# Side-chain changes in a nanobody designed against Protein VAC14 homolog

Target, Protein VAC14 homolog from Bilateria (possibly a single domain): MQIKHVIQTLSQEFALSQHPHSRKGGLIGLAACSIALGKDSGLYLKELIEPVLTCFNDADSRLRYYACEALYNIVKVARGAVLPHFNVLFDGLSKLAADPDPNVKSGSELLDRLLKVFVLGLRLYF

Starting nanobody and initial reference, numbered sequentially along the chain: QVQLAESGGGLVQPGGSLRLSCSASGGFFSIYDMGWYRQAPGKQRELVASISAGSGRDTNYADSVKGRFTISRDNVEKRVYLEMNNLKPEDTAVYYCNAKYGSSEYWGQGTQVTVSS

Here is the predicted structure of the unmutated complex.
């Protein structure tokens, strides 16, 4: 019933699980939840991005890539609503930009360009 | 910005046990690699134990505490613990909780542990 409870379950029992398949499912589920919420995703943004940012620390490069992909989708849906979290998002992006895995690095470049669109958009209005 | 608060320190006899707790507030929690550091008078702050972000799959311990101390985390309660067993006078120090993500690093105020007869 409560959207926050669904997100917390996807986070705690899936994205933050000790099992890699559960972590992948949680990341996919969080992105899907964000897409389904649409413009309302901004109301739950902290809960949506925290488990994804946690997976940027994953030892498995495939899970780091899935986390980057999930964050891309969440940011794309939430747009400017991500800006209050910019510092932690930039910290996470910086981790992935220095990642030894080239696919993770490439994913981080796409995420970087997306975030800059929203930052540049703010500059153009002010 | 996360705020960290340690508790559970105190005076204990050699061979005794203590459990330190670190609570986090005001920010994210699961994203952080967490650690316990200690600093005895006149010495440099040293890593005691660390636990990786998320489920805490990776732990690391200083050689001097290996087998006696156990670090753990609870992402629901937003706490990190240090179980300290078979305490020795050499473990006497102020113990600090630490959180790291990317270039960001946060410290608690510390809790005193004194091991003495």
């Amino acid at each position: 019933m409560q959207i926050k409870h669904v997100i917390q379950t996807l986070s705690q029992e899936f994205a933050l699980s000790q099992h890699p398949h559960s972590r992948k499912g949680g990341l996919i589920g969080l992105a899907a939840c964000s897409i389904a919420l649409g413009k309302d995703s901004g109301l739950y943004l902290k809960e949506l991005i925290e488990p994804v940012l946690t997976c940027f620390n994953d030892a498995d490069s495939r899970l780091r890539y899935y986390a980057c992909e999930a964050l891309y989708n969440i940011v794309k849906v939430a747009r400017g609503a991500v800006l209050p979290h910019f510092n932690v998002l930039f910290d996470g992006l910086s981790k992935l930009a220095a990642d030894p895995d080239p696919n993770v690095k490439s994913g981080s470049e796409l995420l970087d360009r997306l975030l800059k669109v929203f930052v540049l958009g703010l500059r153009l209005y002010f | 910005q996360v705020q960290l608060a340690e508790s559970g320190g105190g005076l204990v006899q050699p061979g005794g046990s203590l459990r330190l707790s670190c609570s986090a507030s005001g920010g994210f929690f699961s994203i952080y690699d967490m650690g316990w550091y200690r600093q005895a008078p006149g010495k440099q702050r040293e890593l005691v134990a660390s636990i990786s972000a998320g489920s805490g799959r990776d732990t690391n311990y200083a050689d001097s505490v290996k087998g006696r101390f156990t670090i753990s985390r609870d992402n629901v309660e937003k706490r990190v613990y240090l179980e300290m067993n078979n305490l020795k006078p050499e473990d006497t120090a102020v113990y600090y909780c630490n959180a790291k993500y990317g270039s960001s690093e946060y410290w608690g105020q510390g809790t005193q542990v004194t091991v003495s007869s």

Every structure and binding effect described here is a computational prediction, not a measurement.

## Trial 1: S55A + Y101I

Here is what S55A + Y101I does to this binder: it sharply lowers predicted affinity. In the reference, CDR2 residue S55 rests against target Q18. In CDR3, Y101 lies across target L53, V88, D91, G92 and K95 and hydrogen-bonds to the L53 backbone. The variant cannot be placed reliably on the target. Isoleucine may be too short to replace the ring, though S55A could also contribute.

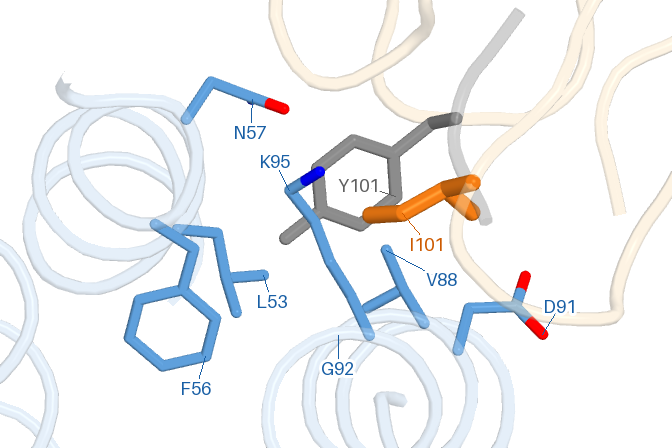
Y101I near target L53, V88, D91 and G92, with the old side chain gray, the new one orange and target residues blue. The close-ups each come from a single predicted structure, whose polar contacts are dashed; the text counts only contacts that most of the models share.

## Trial 2: G54H + S103H

As for G54H + S103H, predicted binding suffers badly. CDR2 residue G54 only grazes target L16 and T54, while S103 in CDR3 hydrogen-bonds to target D91. With histidine at both positions, no dependable binding mode emerges. Either ring might crowd a space that suits a small residue.

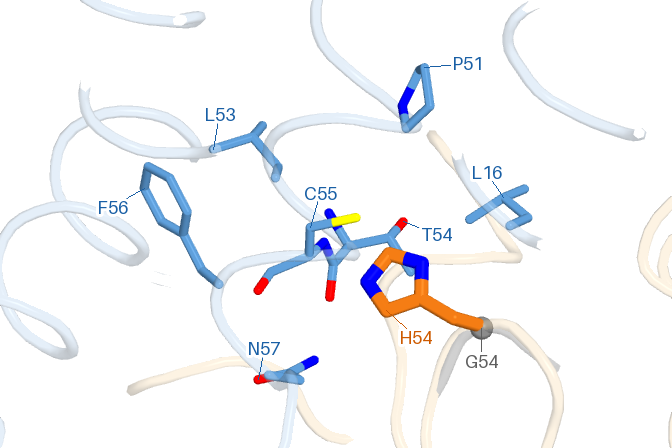
G54H laid onto the reference pose, near target L16, T54 and N57.

## Trial 3: F28W + I31S

Relative to the reference, F28W + I31S greatly reduces modelled binding. In CDR1, F28 nestles against target K46, I49, E50, L53 and V88. I31 contacts target E50, L53 and T54, and its backbone hydrogen-bonds to T54 and N57. The variant's position is unresolved. Tryptophan may overfill its site, or serine may leave nonpolar surface uncovered.

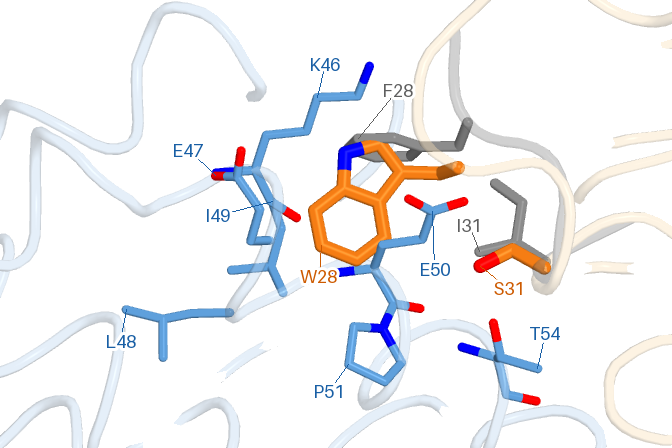
F28W + I31S laid onto the reference pose, near target K46, I49, E50 and T54.

## Trial 4: I31F + G54I

For I31F + G54I, the predicted outcome is a large loss of affinity. Binder I31 and G54 both border target T54, and both changes add bulk. No trustworthy complex results. Crowding against this target helix is plausible, but neither change is tested alone.

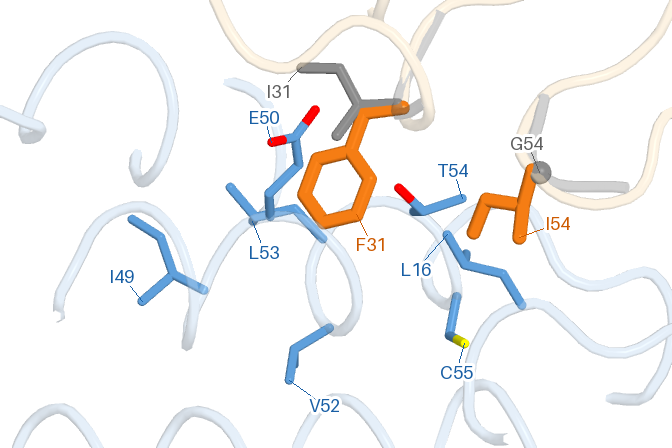
I31F + G54I laid onto the reference pose, near target L16, E50, L53 and T54.

## Trial 5: G27D + I31R

Predicted affinity after G27D + I31R is much reduced, and the binder's placement becomes uncertain. CDR1 residue G27 just brushes target K46, so aspartate could in principle find a complementary charge. Any such benefit may be outweighed by lost glycine flexibility, or by putting a long, charged arginine where I31 covers target L53.

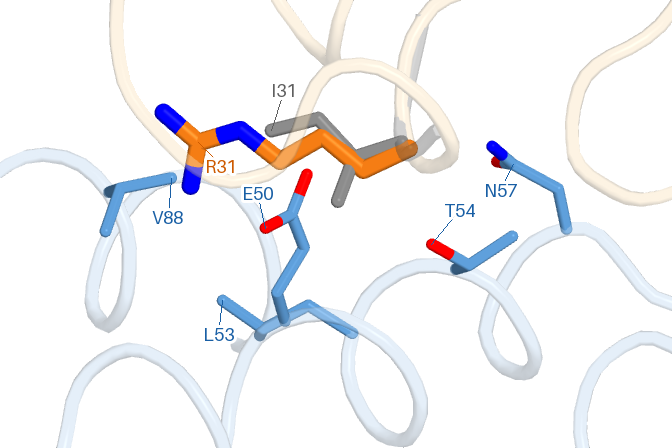
I31R laid onto the reference pose, near target E50, L53 and T54.

## Trial 6: F28L + D33S

If we introduce F28L + D33S, we expect far looser binding. Leucine keeps binder position 28 nonpolar but offers less surface to target I49, L53 and V88. D33, also in CDR1, makes only glancing contact with target N57. The smaller side chain at 28 is the likelier cause, although the variant has no reliable pose to confirm this.

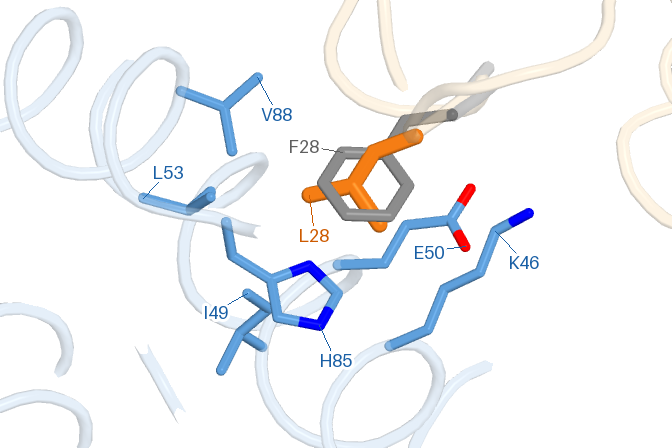
F28L near target K46, I49, L53 and V88.

## Trial 7: A53G + S55L

Here is what A53G + S55L does: it leaves predicted affinity about the same. In CDR2, removing the A53 methyl group reduces contact with target N57 to a light touch, while L55 leans on target Q18 as serine does. This edge of the interface may be permissive, or a loss and a gain may cancel. Neither change is kept.

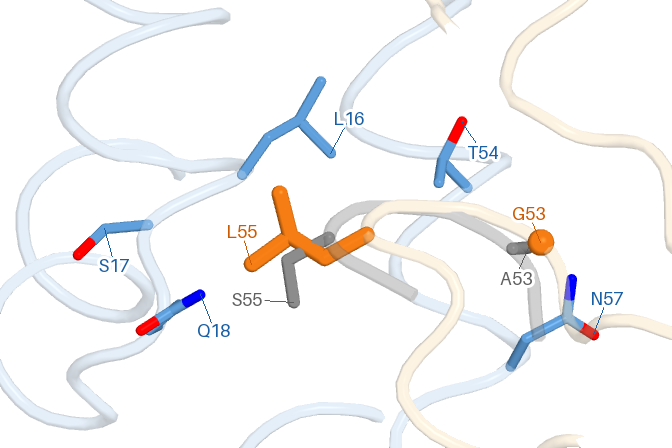
A53G + S55L near target L16, Q18 and N57.

## Trial 8: S104L

On the matter of S104L, predicted binding suffers heavily. CDR3 residue S104 hydrogen-bonds to target D91. Leucine cannot supply that bond and brings nonpolar bulk toward a carboxylate, and the complex is no longer well defined. Since the change is made alone, it suggests that a small polar side chain matters here.

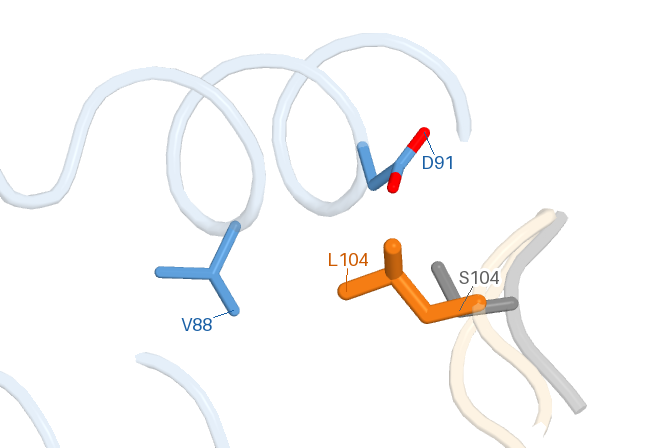
S104L near target V88 and D91.

## Trial 9: R57W + Y101F

Relative to the reference, R57W + Y101F improves modelled binding. CDR2 residue R57 sits near the like charge of target R23, whereas W57 removes that pairing and settles against target Q18. F101 gives up tyrosine's hydrogen bond to the target L53 backbone and its K95 contact, but retains L53, V88, D91 and G92 and reaches F56. Reduced repulsion, better nonpolar packing or both could explain the gain. The variant becomes the reference.

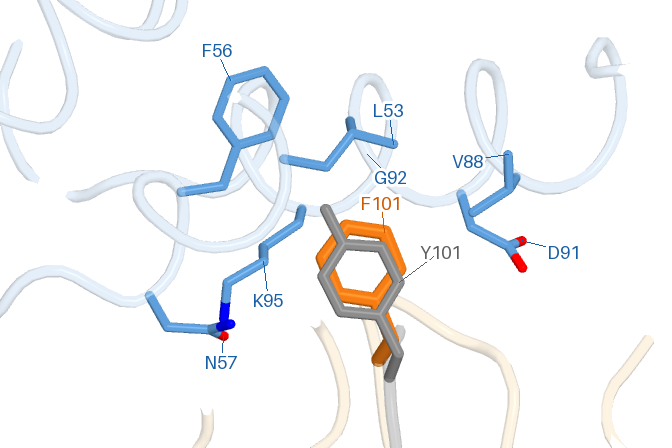
Y101F near target L53, F56, V88, D91 and G92.

## Trial 10: F101N + G102R

For F101N + G102R, the prediction is a steep loss of affinity, with no credible pose. Asparagine replaces the binder's ring with a short polar group facing target L53, F56 and V88. Neighboring G102 skims target D91 and K95, so arginine there would meet both an opposite and a like charge. Lost packing is plausible, but the two effects cannot be separated.

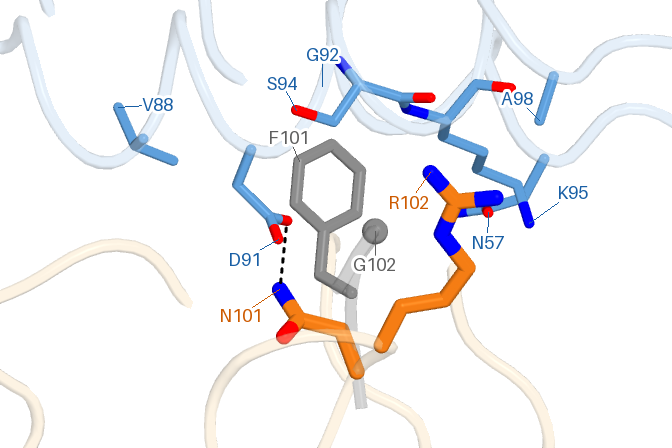
F101N + G102R near target V88, D91, G92 and K95.

## Trial 11: I31L + W57R

Computed affinity after I31L + W57R is greatly reduced. Leucine shifts the branch point of the binder side chain facing target E50, L53 and T54. W57R removes the tryptophan from target Q18 and restores the earlier positive charge. No firm binding mode is found, and either change could contribute.

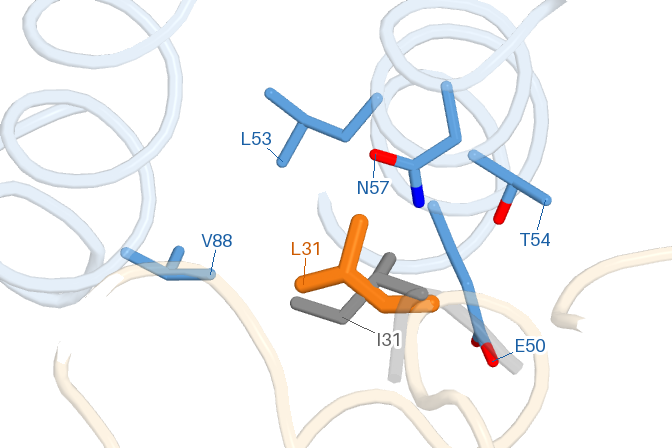
I31L near target E50, L53 and T54.

## Trial 12: S55T + G102Y

If we introduce S55T + G102Y, we expect much weaker binding. In the current reference, binder S55 hydrogen-bonds to the backbone of target L16. Threonine keeps a hydroxyl, whereas tyrosine at 102 adds a large ring beside target D91 and K95. The pose is indeterminate. CDR3 may need glycine's small size or flexibility, though S55T is not ruled out.

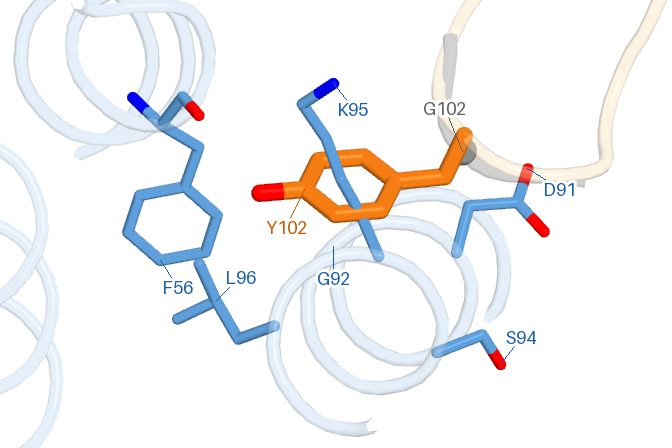
G102Y laid onto the reference pose, near target D91, S94 and K95.

## Trial 13: S30T

Here is what S30T does to this binder: it raises predicted affinity. Serine and threonine at this CDR1 position both hydrogen-bond to target E50 and T54 through the side chain, and to E50 through the backbone. The contacts therefore do not explain the gain, although threonine's branching may steady the loop. S30T joins the reference.

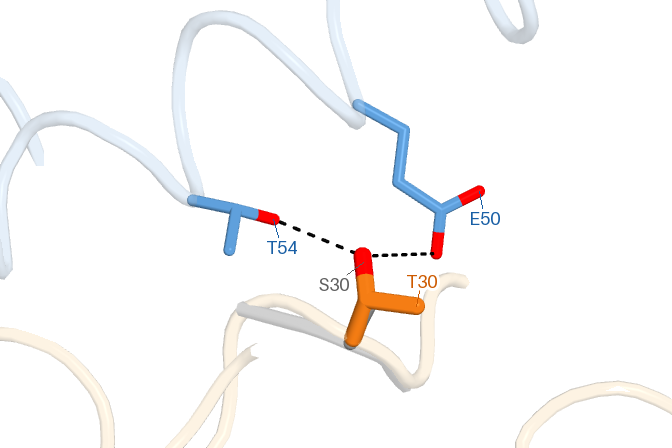
S30T near target E50 and T54.

## Trial 14: I31L

As for I31L alone, predicted binding suffers greatly. Binder L31 still meets target E50 and L53 and keeps the backbone bond to N57, but loses both packing and a backbone bond with T54. Elsewhere, binder F29 loses its backbone bond to target E50, and F101 trades target V88 for N57. Leucine and isoleucine are isomers, so shape appears to matter here beyond hydrophobicity.

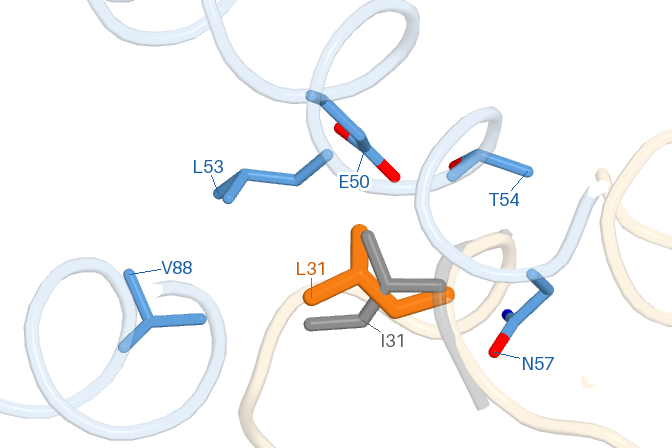
I31L near target E50, L53, T54 and N57.

## Trial 15: F101M

Relative to the reference, F101M markedly reduces modelled binding. Binder M101 keeps target D91 and G92 and touches F56 and K95, but leaves L53 and V88. Binder I31 reaches target V88 while losing its backbone bond to T54. New hydrogen bonds, from binder Y32 to target D91 and from the binder S103 backbone to target S94, do not compensate. A flexible chain seems a poor substitute for a flat ring here.

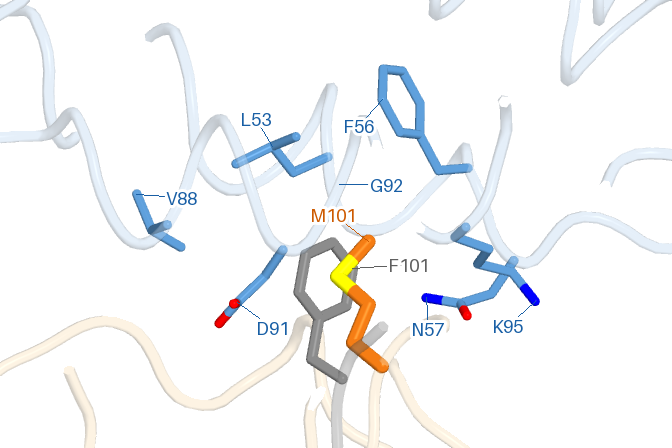
F101M near target L53, F56, V88, D91 and K95.

## Trial 16: D33T + S103P

For D33T + S103P, the predicted outcome is a gain of affinity. Binder D33 has no persistent target contact in the reference, and T33 only brushes target N57. P103 exchanges serine's hydrogen bond to target D91 for packing against D91 and S94, and binder F101 gains contact with target K95. Proline may stiffen CDR3 in a useful shape, but removing the charge at 33 could also help. Both changes are carried forward.

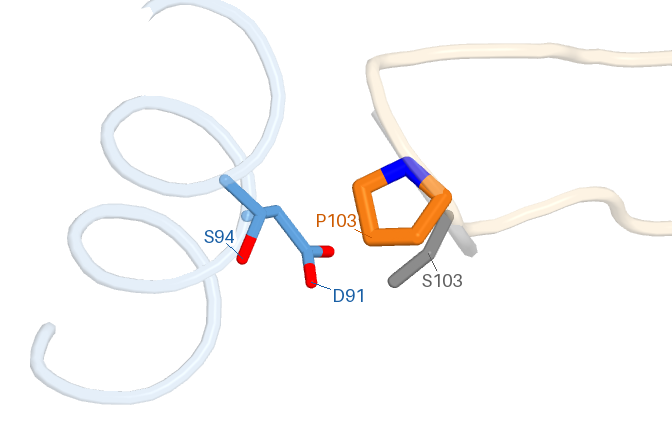
S103P near target D91 and S94.

## Trial 17: I31R

Predicted affinity after I31R alone is drastically reduced. The compact contact of binder I31 with target E50, L53 and T54 gives way to a complex that cannot be modelled with confidence. Although E50 offers an opposite charge, arginine is probably too long and polar for this site.

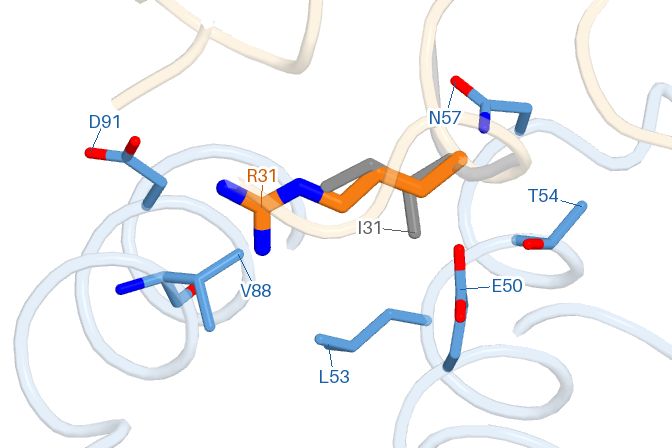
I31R laid onto the reference pose, near target E50, L53, T54 and N57.

## Trial 18: T30S + I31T

If we introduce T30S + I31T, we expect far looser binding. In this reference, binder T30 hydrogen-bonds to target E50 but no longer to T54. S30 and T31 each add side-chain and backbone bonds to T54, yet T31 retains packing only with target L53. Extra hydrogen bonds apparently cannot replace isoleucine's fit, though undoing the favorable S30T may share the blame. The reference stands.

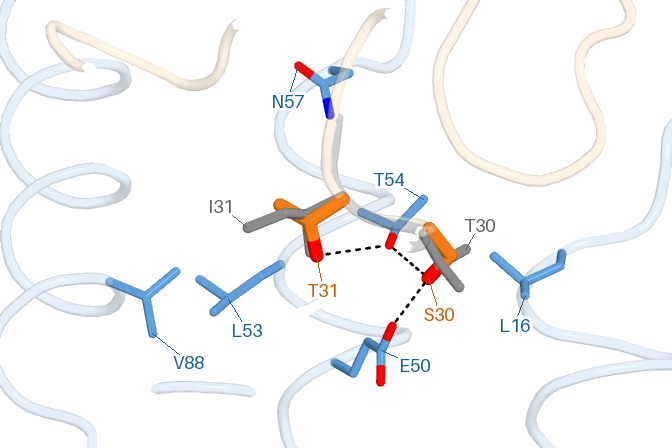
T30S + I31T near target E50, L53, T54 and N57.

## Final design

The best design, from trial 16, carries S30T + D33T + R57W + Y101F + S103P. It is predicted to bind far better than the starting nanobody, with a confidently modelled interface.

Final sequence: QVQLAESGGGLVQPGGSLRLSCSASGGFFTIYTMGWYRQAPGKQRELVASISAGSGWDTNYADSVKGRFTISRDNVEKRVYLEMNNLKPEDTAVYYCNAKFGPSEYWGQGTQVTVSS

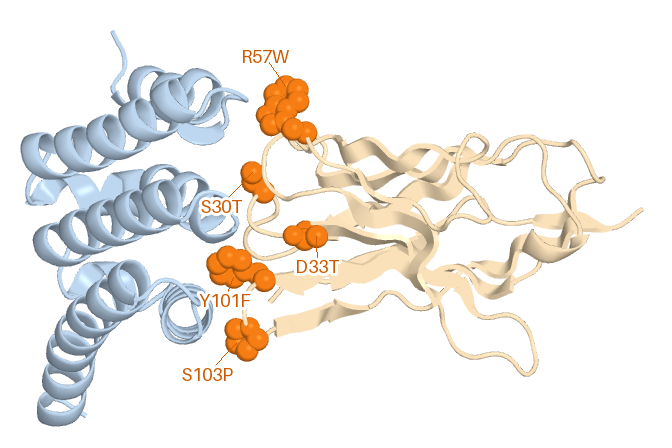
The final complex, with the target pale blue, the binder pale orange and side chains that differ from the start as orange spheres.

## What the target wants from a binder

The predictions favor closely fitted nonpolar side chains at binder positions 28, 31 and 101, all converging on target L53. Position 31 favors isoleucine, with even leucine faring badly. Position 101 favors an aromatic ring spanning target L53, V88 and G92, and needs no hydroxyl. Phenylalanine appears to suit position 28, although its replacements are tested only in pairs.

Around this core, the models favor threonine at binder position 30, hydrogen-bonded to target E50, and serine at 104, bonded to target D91. Proline at 103, against target D91 and S94, and tryptophan at 57, against target Q18, each belong to a favorable pair, so their individual contributions remain uncertain.

The predictions argue against reshaping I31, removing the ring at 101 or putting leucine at 104. More tentatively, they disfavor bulky replacements for binder G54 and G102, and a positive charge near target R23. Added hydrogen bonds do not rescue the variants that lose core packing.